# A nanobody against Roseobacter acetolactate synthase

A helical phenylalanine, with a second phenylalanine beside it, marks the site considered here on acetolactate synthase from Roseobacter. The site also takes in a strand and several loops. No measurements lie behind this account: every structure and outcome is predicted.

Target: MTYVTEAAGVPDALQVPSGQAMDLFEVLVDRVDAETWIRFRFVAPSIARARGEISFFDVQDDFEHLCTRVALPYLKERDLSADAVVVSLLDRPAEFGQADDTLTQFIEVFRIKNGICAWEAL

Starting nanobody: QVQLVESGGGLVQAGGSLRLSCAASGITFSIDGMGWYRQAPGKERELVAGISVANDKKYYADSVKGRFTISRDNAKNTVYLQMNSLKPEDTAVYYCAAIVAGYQSSAYWGQGTQVTVSS

This is the structural model for those sequences.
């Protein structure tokens, strides 16, 4: 599992459609069966259930924005290939794979087709 | 086993109305919301309407605001979509979704119901 953190700052790509604060804290290269999945994990404090400010429906456009504006450039710059990009929003930093009922996390998976983040039909 | 079963789709003339229902069963965990998405041939899935469980806030795509109304029956784990003033561009397969906040996937999906609006 390969781990790389983006340099400090608030790049233009982190200005998401919902307007919420967003920071990339972890990138993981994950092998899922015969596929390479690359997980981009962001802290987005406003999604915390206790705050009641932002729901899953508020962040629909944020997922595609982050895949397109953060994940794809990241992969190209580092010459990485992925079968899928996973965008995870967490209300606070947390260890990957650890169950925690108090953690609010929203996750969307994109297939990478012809250099485009695509959600496949059911 | 979670199951979402849509009903209420069909063929209707432009300007007409349909009411979609989605009955959810087998849910043993908390859900954050329920909603309706649609997908027309050759297009990406898009959110049509959603309702958040936490605050009962309702969400609508701009293209359906004022025409579609989402509601739910908490006692039955059922969500409804009232579709009025239907247009040919509303033609799509409509999918019910149950949204969970969690470690893995955020959505469970129904099988879809076809809505066709003829001019």

Numbering is sequential along each chain and follows no antibody scheme. All mutations are in the binder, and each trial modifies the incumbent, the best design so far.

## The recognition loops

Trial 1 introduces Asp32Tyr/Tyr59Gln/Tyr103Trp. In CDR1, Asp32 grazes target Arg49 and Phe106. In CDR2, Tyr59 hydrogen-bonds to target Ser55 and Asp58 and rests against Phe57, while in CDR3, Tyr103 lies on target Gly97. With these mutations, the binder likely ranks far below the incumbent, which stays. No reliable pose emerges, so the contacts cannot explain the loss.

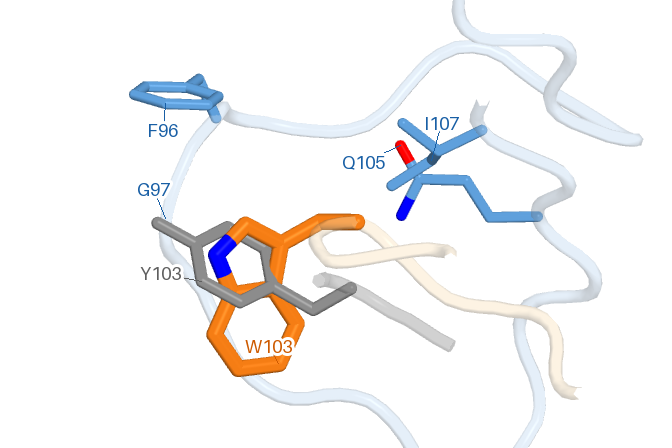
Tyr103Trp overlaid on the earlier pose near target Phe96, Gly97, Gln105 and Ile107, with the old side chain gray, the new one orange and target residues blue. Here and below, any dashes link polar atoms that lie close in one sampled model; some don't hold up in repeat predictions, and the text doesn't count them.

Trial 2, Tyr59Phe/Tyr103Ala/Ser106Glu, alters the same tyrosines along with Ser106, which touches target Phe56 and hydrogen-bonds to the Ile107 backbone. The variant is predicted to bind more loosely and is dropped. Its placement is uncertain, though losing a hydroxyl at position 59 and a ring at 103 could both be costly.

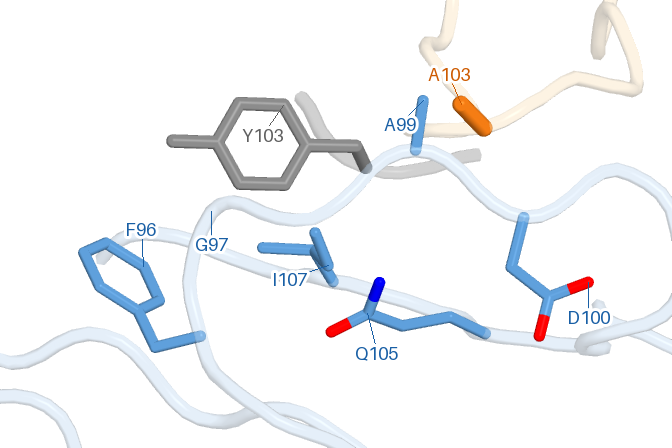
Tyr103Ala overlaid on the earlier pose, with target Phe96, Gly97, Ala99 and Asp100.

Trial 3 makes Ser30Leu/Ala101Ser/Ala107Thr. Ser30 and Ala107 have no consistent partner, and Ala101 sits against target Phe106. After these mutations, the binder is expected to hold the target far more tightly, and it becomes the incumbent. Leu30 packs against target Arg49, Ser101 hydrogen-bonds to the target Gln105 backbone, and Thr107 brushes target Phe56 and Glu108. Binder Asp32 also gains contacts with target Ser55, Phe56 and Phe106. Covering the arginine's aliphatic stem and satisfying a backbone polar group may both help, but their shares cannot be separated.

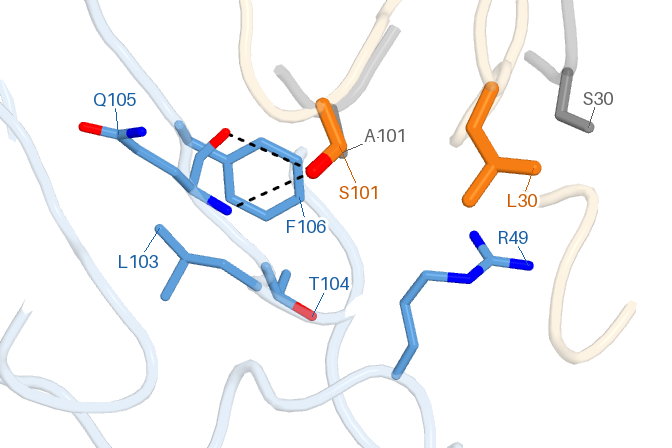
Ala101Ser and Ser30Leu beside target Arg49, Gln105 and Phe106.

Trial 4 is Ile31Leu/Ser52Ala. Ile31 makes no lasting contact, and Ser52 just reaches target Ser55. With this pair, the binder likely ranks above the incumbent and replaces it. Leu31 also lacks a partner, and Ala52 only skims target Ser55 and Phe57. Elsewhere, binder Asp32 trades its Ser55 and Phe56 contacts for a salt bridge with target Arg49. In the framework, Arg45 pairs with target Glu108, and Gln39 bonds to the target Leu122 backbone. The benefit may therefore be indirect, through a shift in seating.

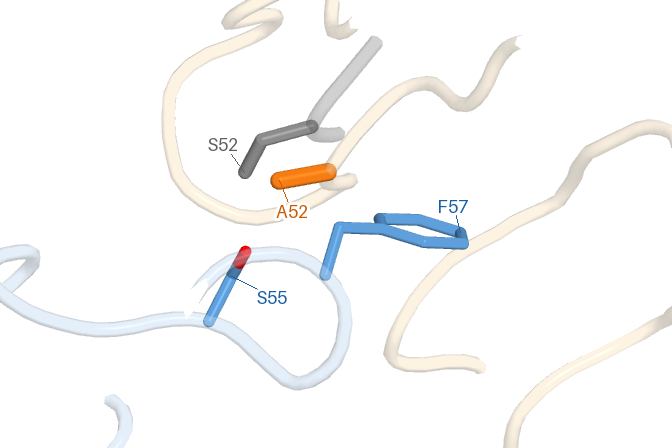
Ser52Ala with target Ser55 and Phe57.

In trial 5, Gly33Trp/Ser101Thr replaces a glycine at the edge of target Phe57 and a serine that now hydrogen-bonds to target Arg49. Predicted binding is much looser, and the variant is discarded. No dependable pose is found. An indole may not fit where glycine sat, although threonine's added methyl could also interfere.

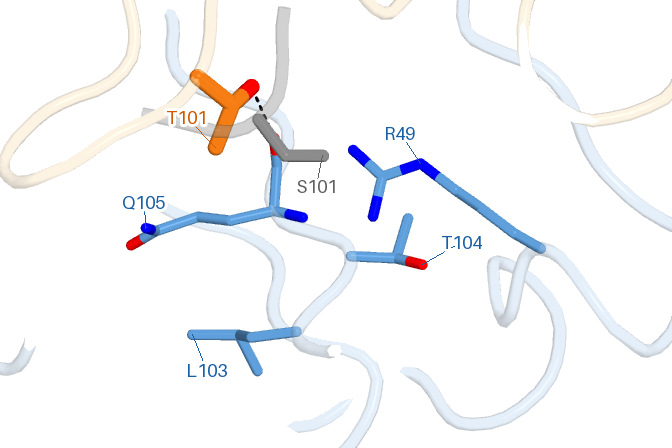
Ser101Thr with target Arg49, Leu103, Thr104 and Gln105.

## The phenylalanine pair and its surroundings

Trial 6 tests Ile99Leu/Thr107Ile. Ile99 packs against target Phe56 and Phe57, while Thr107 lightly contacts target Phe56 and Glu108. After the change, the binder is expected to hold on more loosely than the incumbent, which remains. Leu99 still meets both rings and Ile107 settles on target Phe56, but the salt bridges to target Arg49 and Glu108 and the bond to Leu122 disappear. The added hydrophobic contact apparently does not repay these polar losses.

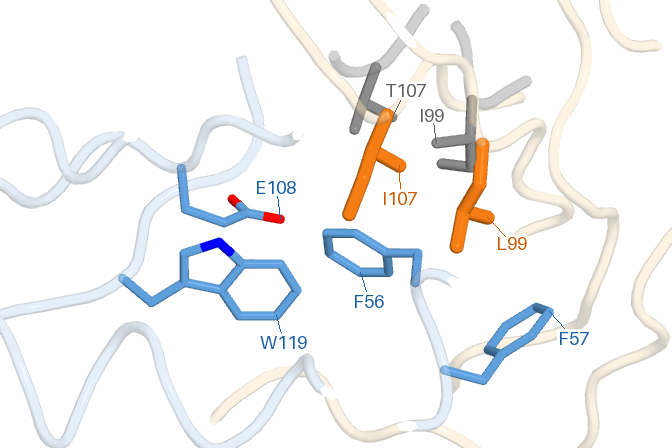
Ile99Leu and Thr107Ile with target Phe56, Phe57, Glu108 and Trp119.

Trial 7, Ile99Pro/Gly102Pro, changes that isoleucine again, together with a glycine whose backbone bonds to target Gln105. With both prolines, the binder likely ranks far below the incumbent and is set aside. The model cannot place it with confidence. Proline restricts the backbone and has no amide hydrogen, so it may prevent CDR3 from pairing with the target strand.

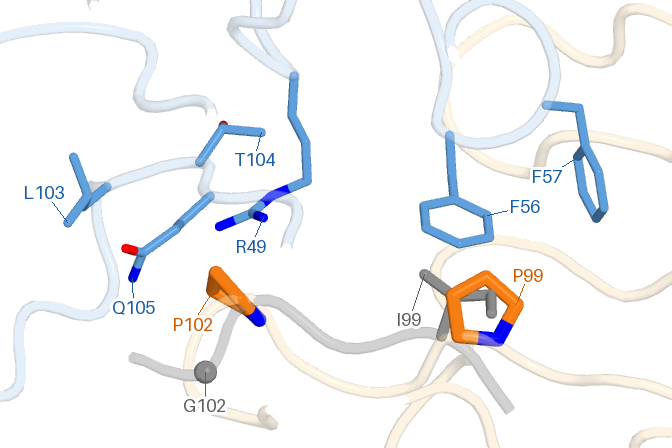
Gly102Pro and Ile99Pro with target Phe56, Phe57, Thr104 and Gln105.

Trial 8 combines Phe29Tyr/Gly50Arg/Ser106Leu. Phe29 has no steady partner, Gly50 grazes target Phe57, and Ser106 contacts target Phe56 and Ile107, bonding to the latter's backbone. The variant is predicted to bind far more loosely and is not retained. Its pose is unresolved. Crowding near the target phenylalanines is plausible, as is loss of the serine's hydrogen bond.

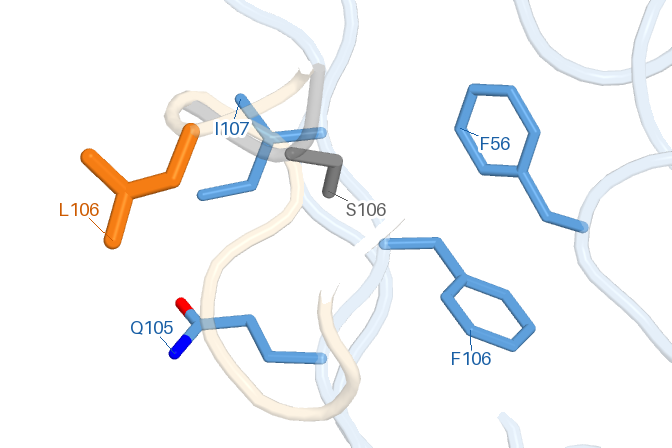
Ser106Leu overlaid on the earlier pose, with target Phe56, Gln105, Phe106 and Ile107.

Trial 9 makes Ile99Trp/Gln104Tyr, replacing the isoleucine on the two target rings and a glutamine that brushes target Arg39 and Ile107. The binder is expected to hold on far more loosely, so the incumbent stands. Trp99 contacts both rings, but Tyr104 finds no partner. Binder Tyr59 loses its hydrogen bonds to target Ser55 and Asp58, and binder Gln39 its bond to target Leu122. The large indole may displace the binder enough to break them.

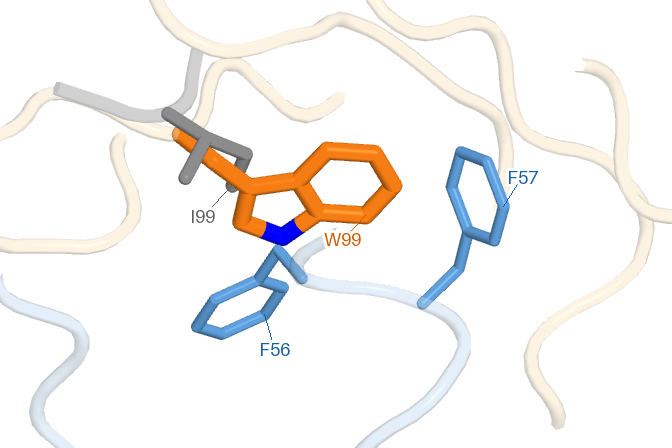
Ile99Trp with target Phe56 and Phe57.

## The strand and its flanking contacts

Trial 10 introduces Val100Thr/Gln104Asn/Ser105Ala into CDR3. All three original residues make only glancing contact: Val100 with target Gln105, Gln104 with target Arg39 and Ile107, and Ser105 with target Ile107. With these mutations, the binder likely ranks above the incumbent and succeeds it. Ala105 packs against target Gln105 and Ile107, while Thr100 and Asn104 remain marginal. Binder Ser101 adds a backbone bond to target Arg49, and binder Asp32 leaves that arginine for target Ser55 and Phe56. A methyl group may suit the isoleucine's surface better than serine does, though it is not tested alone.

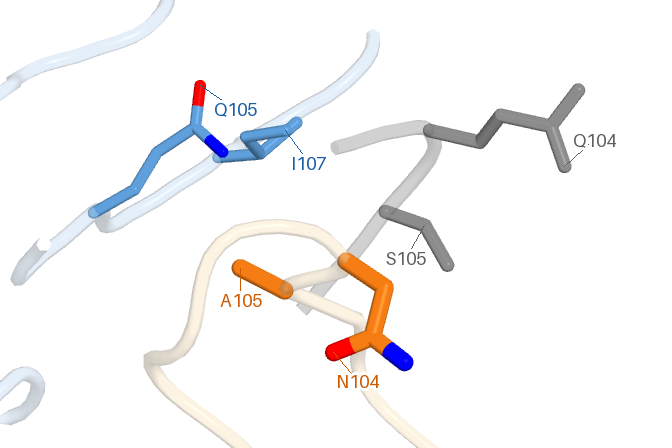
Ser105Ala and Gln104Asn with target Gln105 and Ile107, the old binder overlaid on the new pose.

Trial 11 is Met34Glu/Ala105Pro/Thr107Arg. Met34 skims target Phe57, Ala105 rests on target Gln105 and Ile107, and Thr107 skims target Phe56. Predicted binding is looser, and the variant is dropped. Glu34 and Pro105 keep their predecessors' contacts. Arg107 forms a salt bridge with target Glu108 and bonds to the Leu122 backbone, but binder Arg45 loses both partners, so the new bridge seems merely to replace an existing one. Position 34 usually faces the nanobody core, where a charge may also be costly.

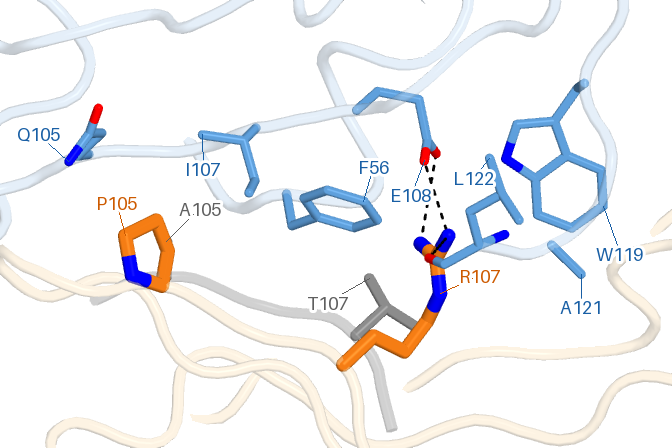
Ala105Pro and Thr107Arg with target Gln105, Ile107, Glu108 and Leu122.

Trial 12 applies Leu30Tyr/Gly35Thr/Tyr59Phe. Leu30 lies on target Arg49, Gly35 borders target Phe57, and Tyr59 packs against the target helix while bonding to Ser55 and Asp58. After these mutations, the binder is expected to hold on far more loosely, and they are rejected. Tyr30 keeps the arginine contact and bonds to the target Asp101 backbone, and Thr35 presses on target Phe57. However, Phe59 makes neither hydrogen bond and, like binder Leu47, loses its packing on that ring. The missing hydroxyl and added bulk at position 35 may together unseat this patch.

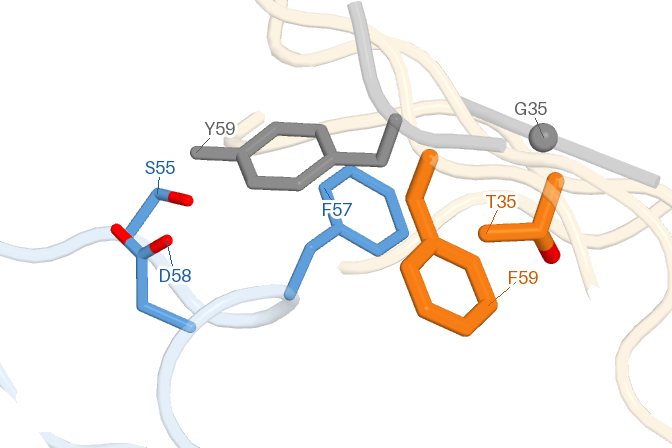
Tyr59Phe and Gly35Thr with target Ser55, Phe57 and Asp58.

Trial 13, Tyr59Phe/Ser101Ala/Gly102Val, changes that tyrosine and two CDR3 residues. Ser101 bonds to target Arg49 through side chain and backbone, pairs with the Gln105 backbone and touches Phe106. Gly102 also bonds to target Gln105. With this set, the binder likely ranks far below the incumbent, which is kept. Phe59 retains its packing without hydrogen bonds, Ala101 keeps only its backbone bonds, and Val102 loses the bond to target Gln105. Binder Arg45 also parts from target Glu108. The accumulated polar losses probably explain the decline.

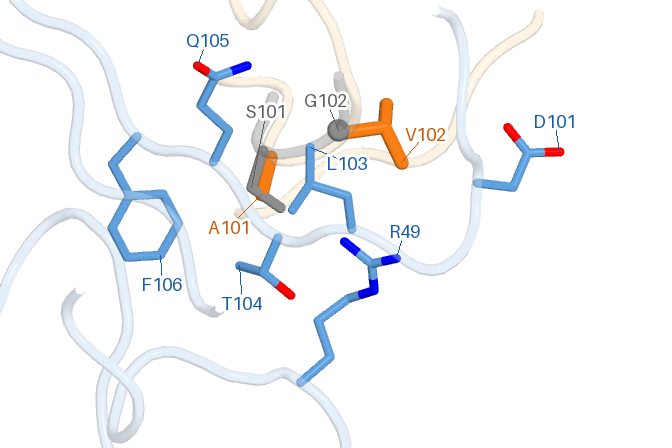
Ser101Ala and Gly102Val with target Arg49, Leu103, Gln105 and Phe106.

Trial 14 makes Leu30Ser/Ser101Ala/Ala105Ser, restoring three starting residues. Leu30 and Ser101 both engage target Arg49, and Ser101 and Ala105 both meet the target strand. The variant is predicted to bind far more loosely and is discarded. Ser30 has no steady contact, and Ala101 keeps only its packing on target Phe106. Ser105 preserves its packing and adds a bond to the target Gln105 backbone, which suggests that the damage arises mainly at positions 30 and 101.

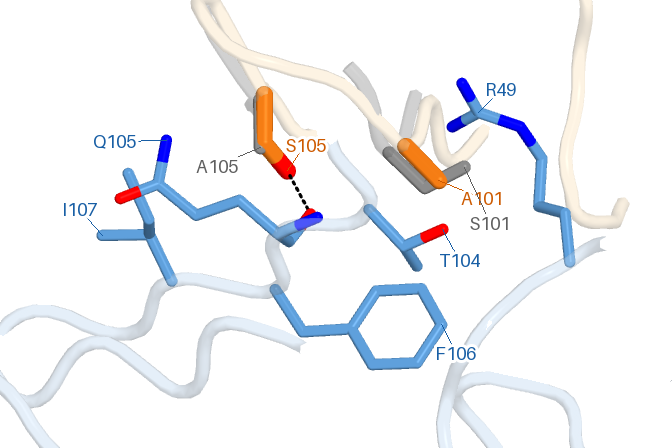
Ser101Ala and Ala105Ser with target Arg49, Gln105, Phe106 and Ile107.

Trial 15 tests Gly50His/Tyr103Glu. Gly50 borders target Phe57. Tyr103 now lies across target Gln98, Ala99 and Asp100, with its backbone bonded to target Gln105. The binder is expected to hold on far more loosely, and the incumbent remains. No trustworthy pose results. Histidine may crowd the phenylalanine, and glutamate would put a negative charge beside an acidic target loop.

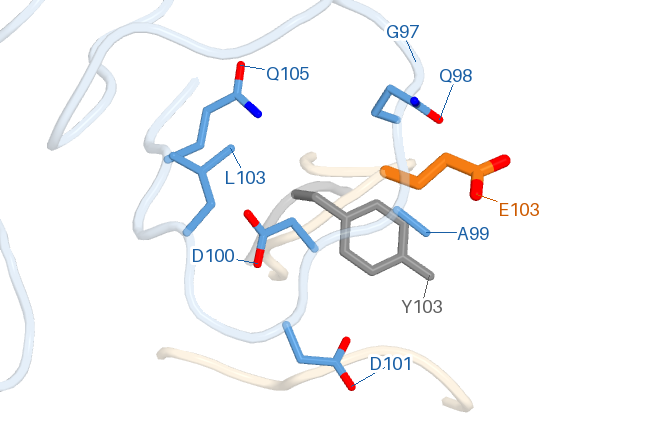
Tyr103Glu with target Gln98, Ala99, Asp100, Asp101 and Gln105.

Trial 16 is Asn104Ser/Ala105Gly. Asn104 brushes target Gln105, and Ala105 packs against target Gln105 and Ile107. With this pair, the binder likely ranks below the incumbent, which stays. Both new residues only graze target Ile107, and binder Gly102 loses its bond to target Gln105. Removing the methyl plausibly reduces packing and loosens the loop.

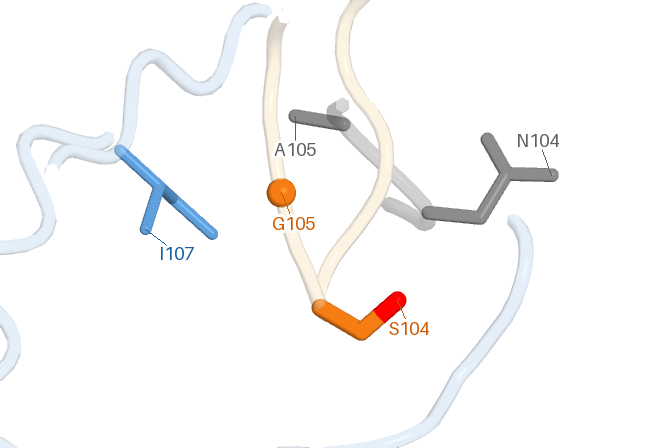
Ala105Gly and Asn104Ser with target Ile107, the old binder overlaid on the new pose.

## The interface as a whole

The best design is that of trial 10, carrying Ser30Leu/Ile31Leu/Ser52Ala/Val100Thr/Ala101Ser/Gln104Asn/Ser105Ala/Ala107Thr. It is predicted to bind far better than the starting nanobody, with a confidently modelled interface.

Final nanobody: QVQLVESGGGLVQAGGSLRLSCAASGITFLLDGMGWYRQAPGKERELVAGIAVANDKKYYADSVKGRFTISRDNAKNTVYLQMNSLKPEDTAVYYCAAITSGYNASTYWGQGTQVTVSS

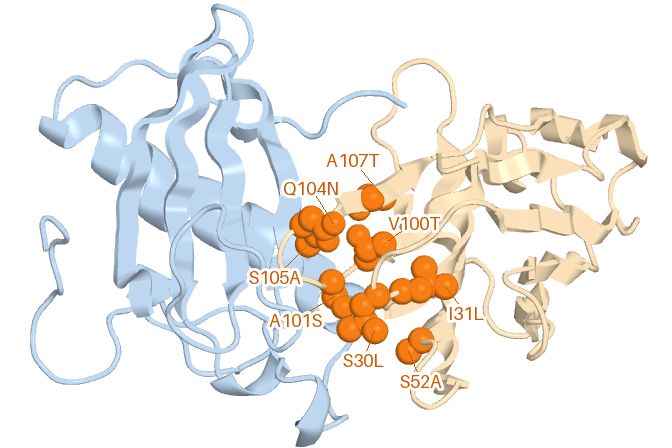
The final complex, with the target pale blue, the binder pale orange and side chains that differ from the start as orange spheres.

Because every trial combines mutations, preferences at single positions are inferences. At the target helix, the predictions favor binder Ile99 against Phe56 and Phe57, and binder Tyr59 with its hydroxyl available to Ser55 and Asp58. Binder Leu47 and Asp32 add packing, and Lys57 pairs with target Asp58.

At target Arg49 and the Gln105 to Ile107 strand, they favor an aliphatic binder Leu30 and a compact CDR3: Ser101 for hydrogen bonds, Gly102 for backbone bonding and Ala105 for close packing. Binder Ser106 is best left small, and Tyr103 supplies a ring for the neighboring target loop. In the framework, Arg45 pairs with target Glu108 and, with Gln39, Glu44, Tyr95 and Trp109, engages the region of target Trp119 and Leu122.

The predictions disfavor enlarging binder glycines 33, 35, 50 and 102, putting proline in CDR3, removing the hydroxyl at 59 or 101, replacing Tyr103, and adding bulk or charge that gains one contact at the expense of established polar bonds.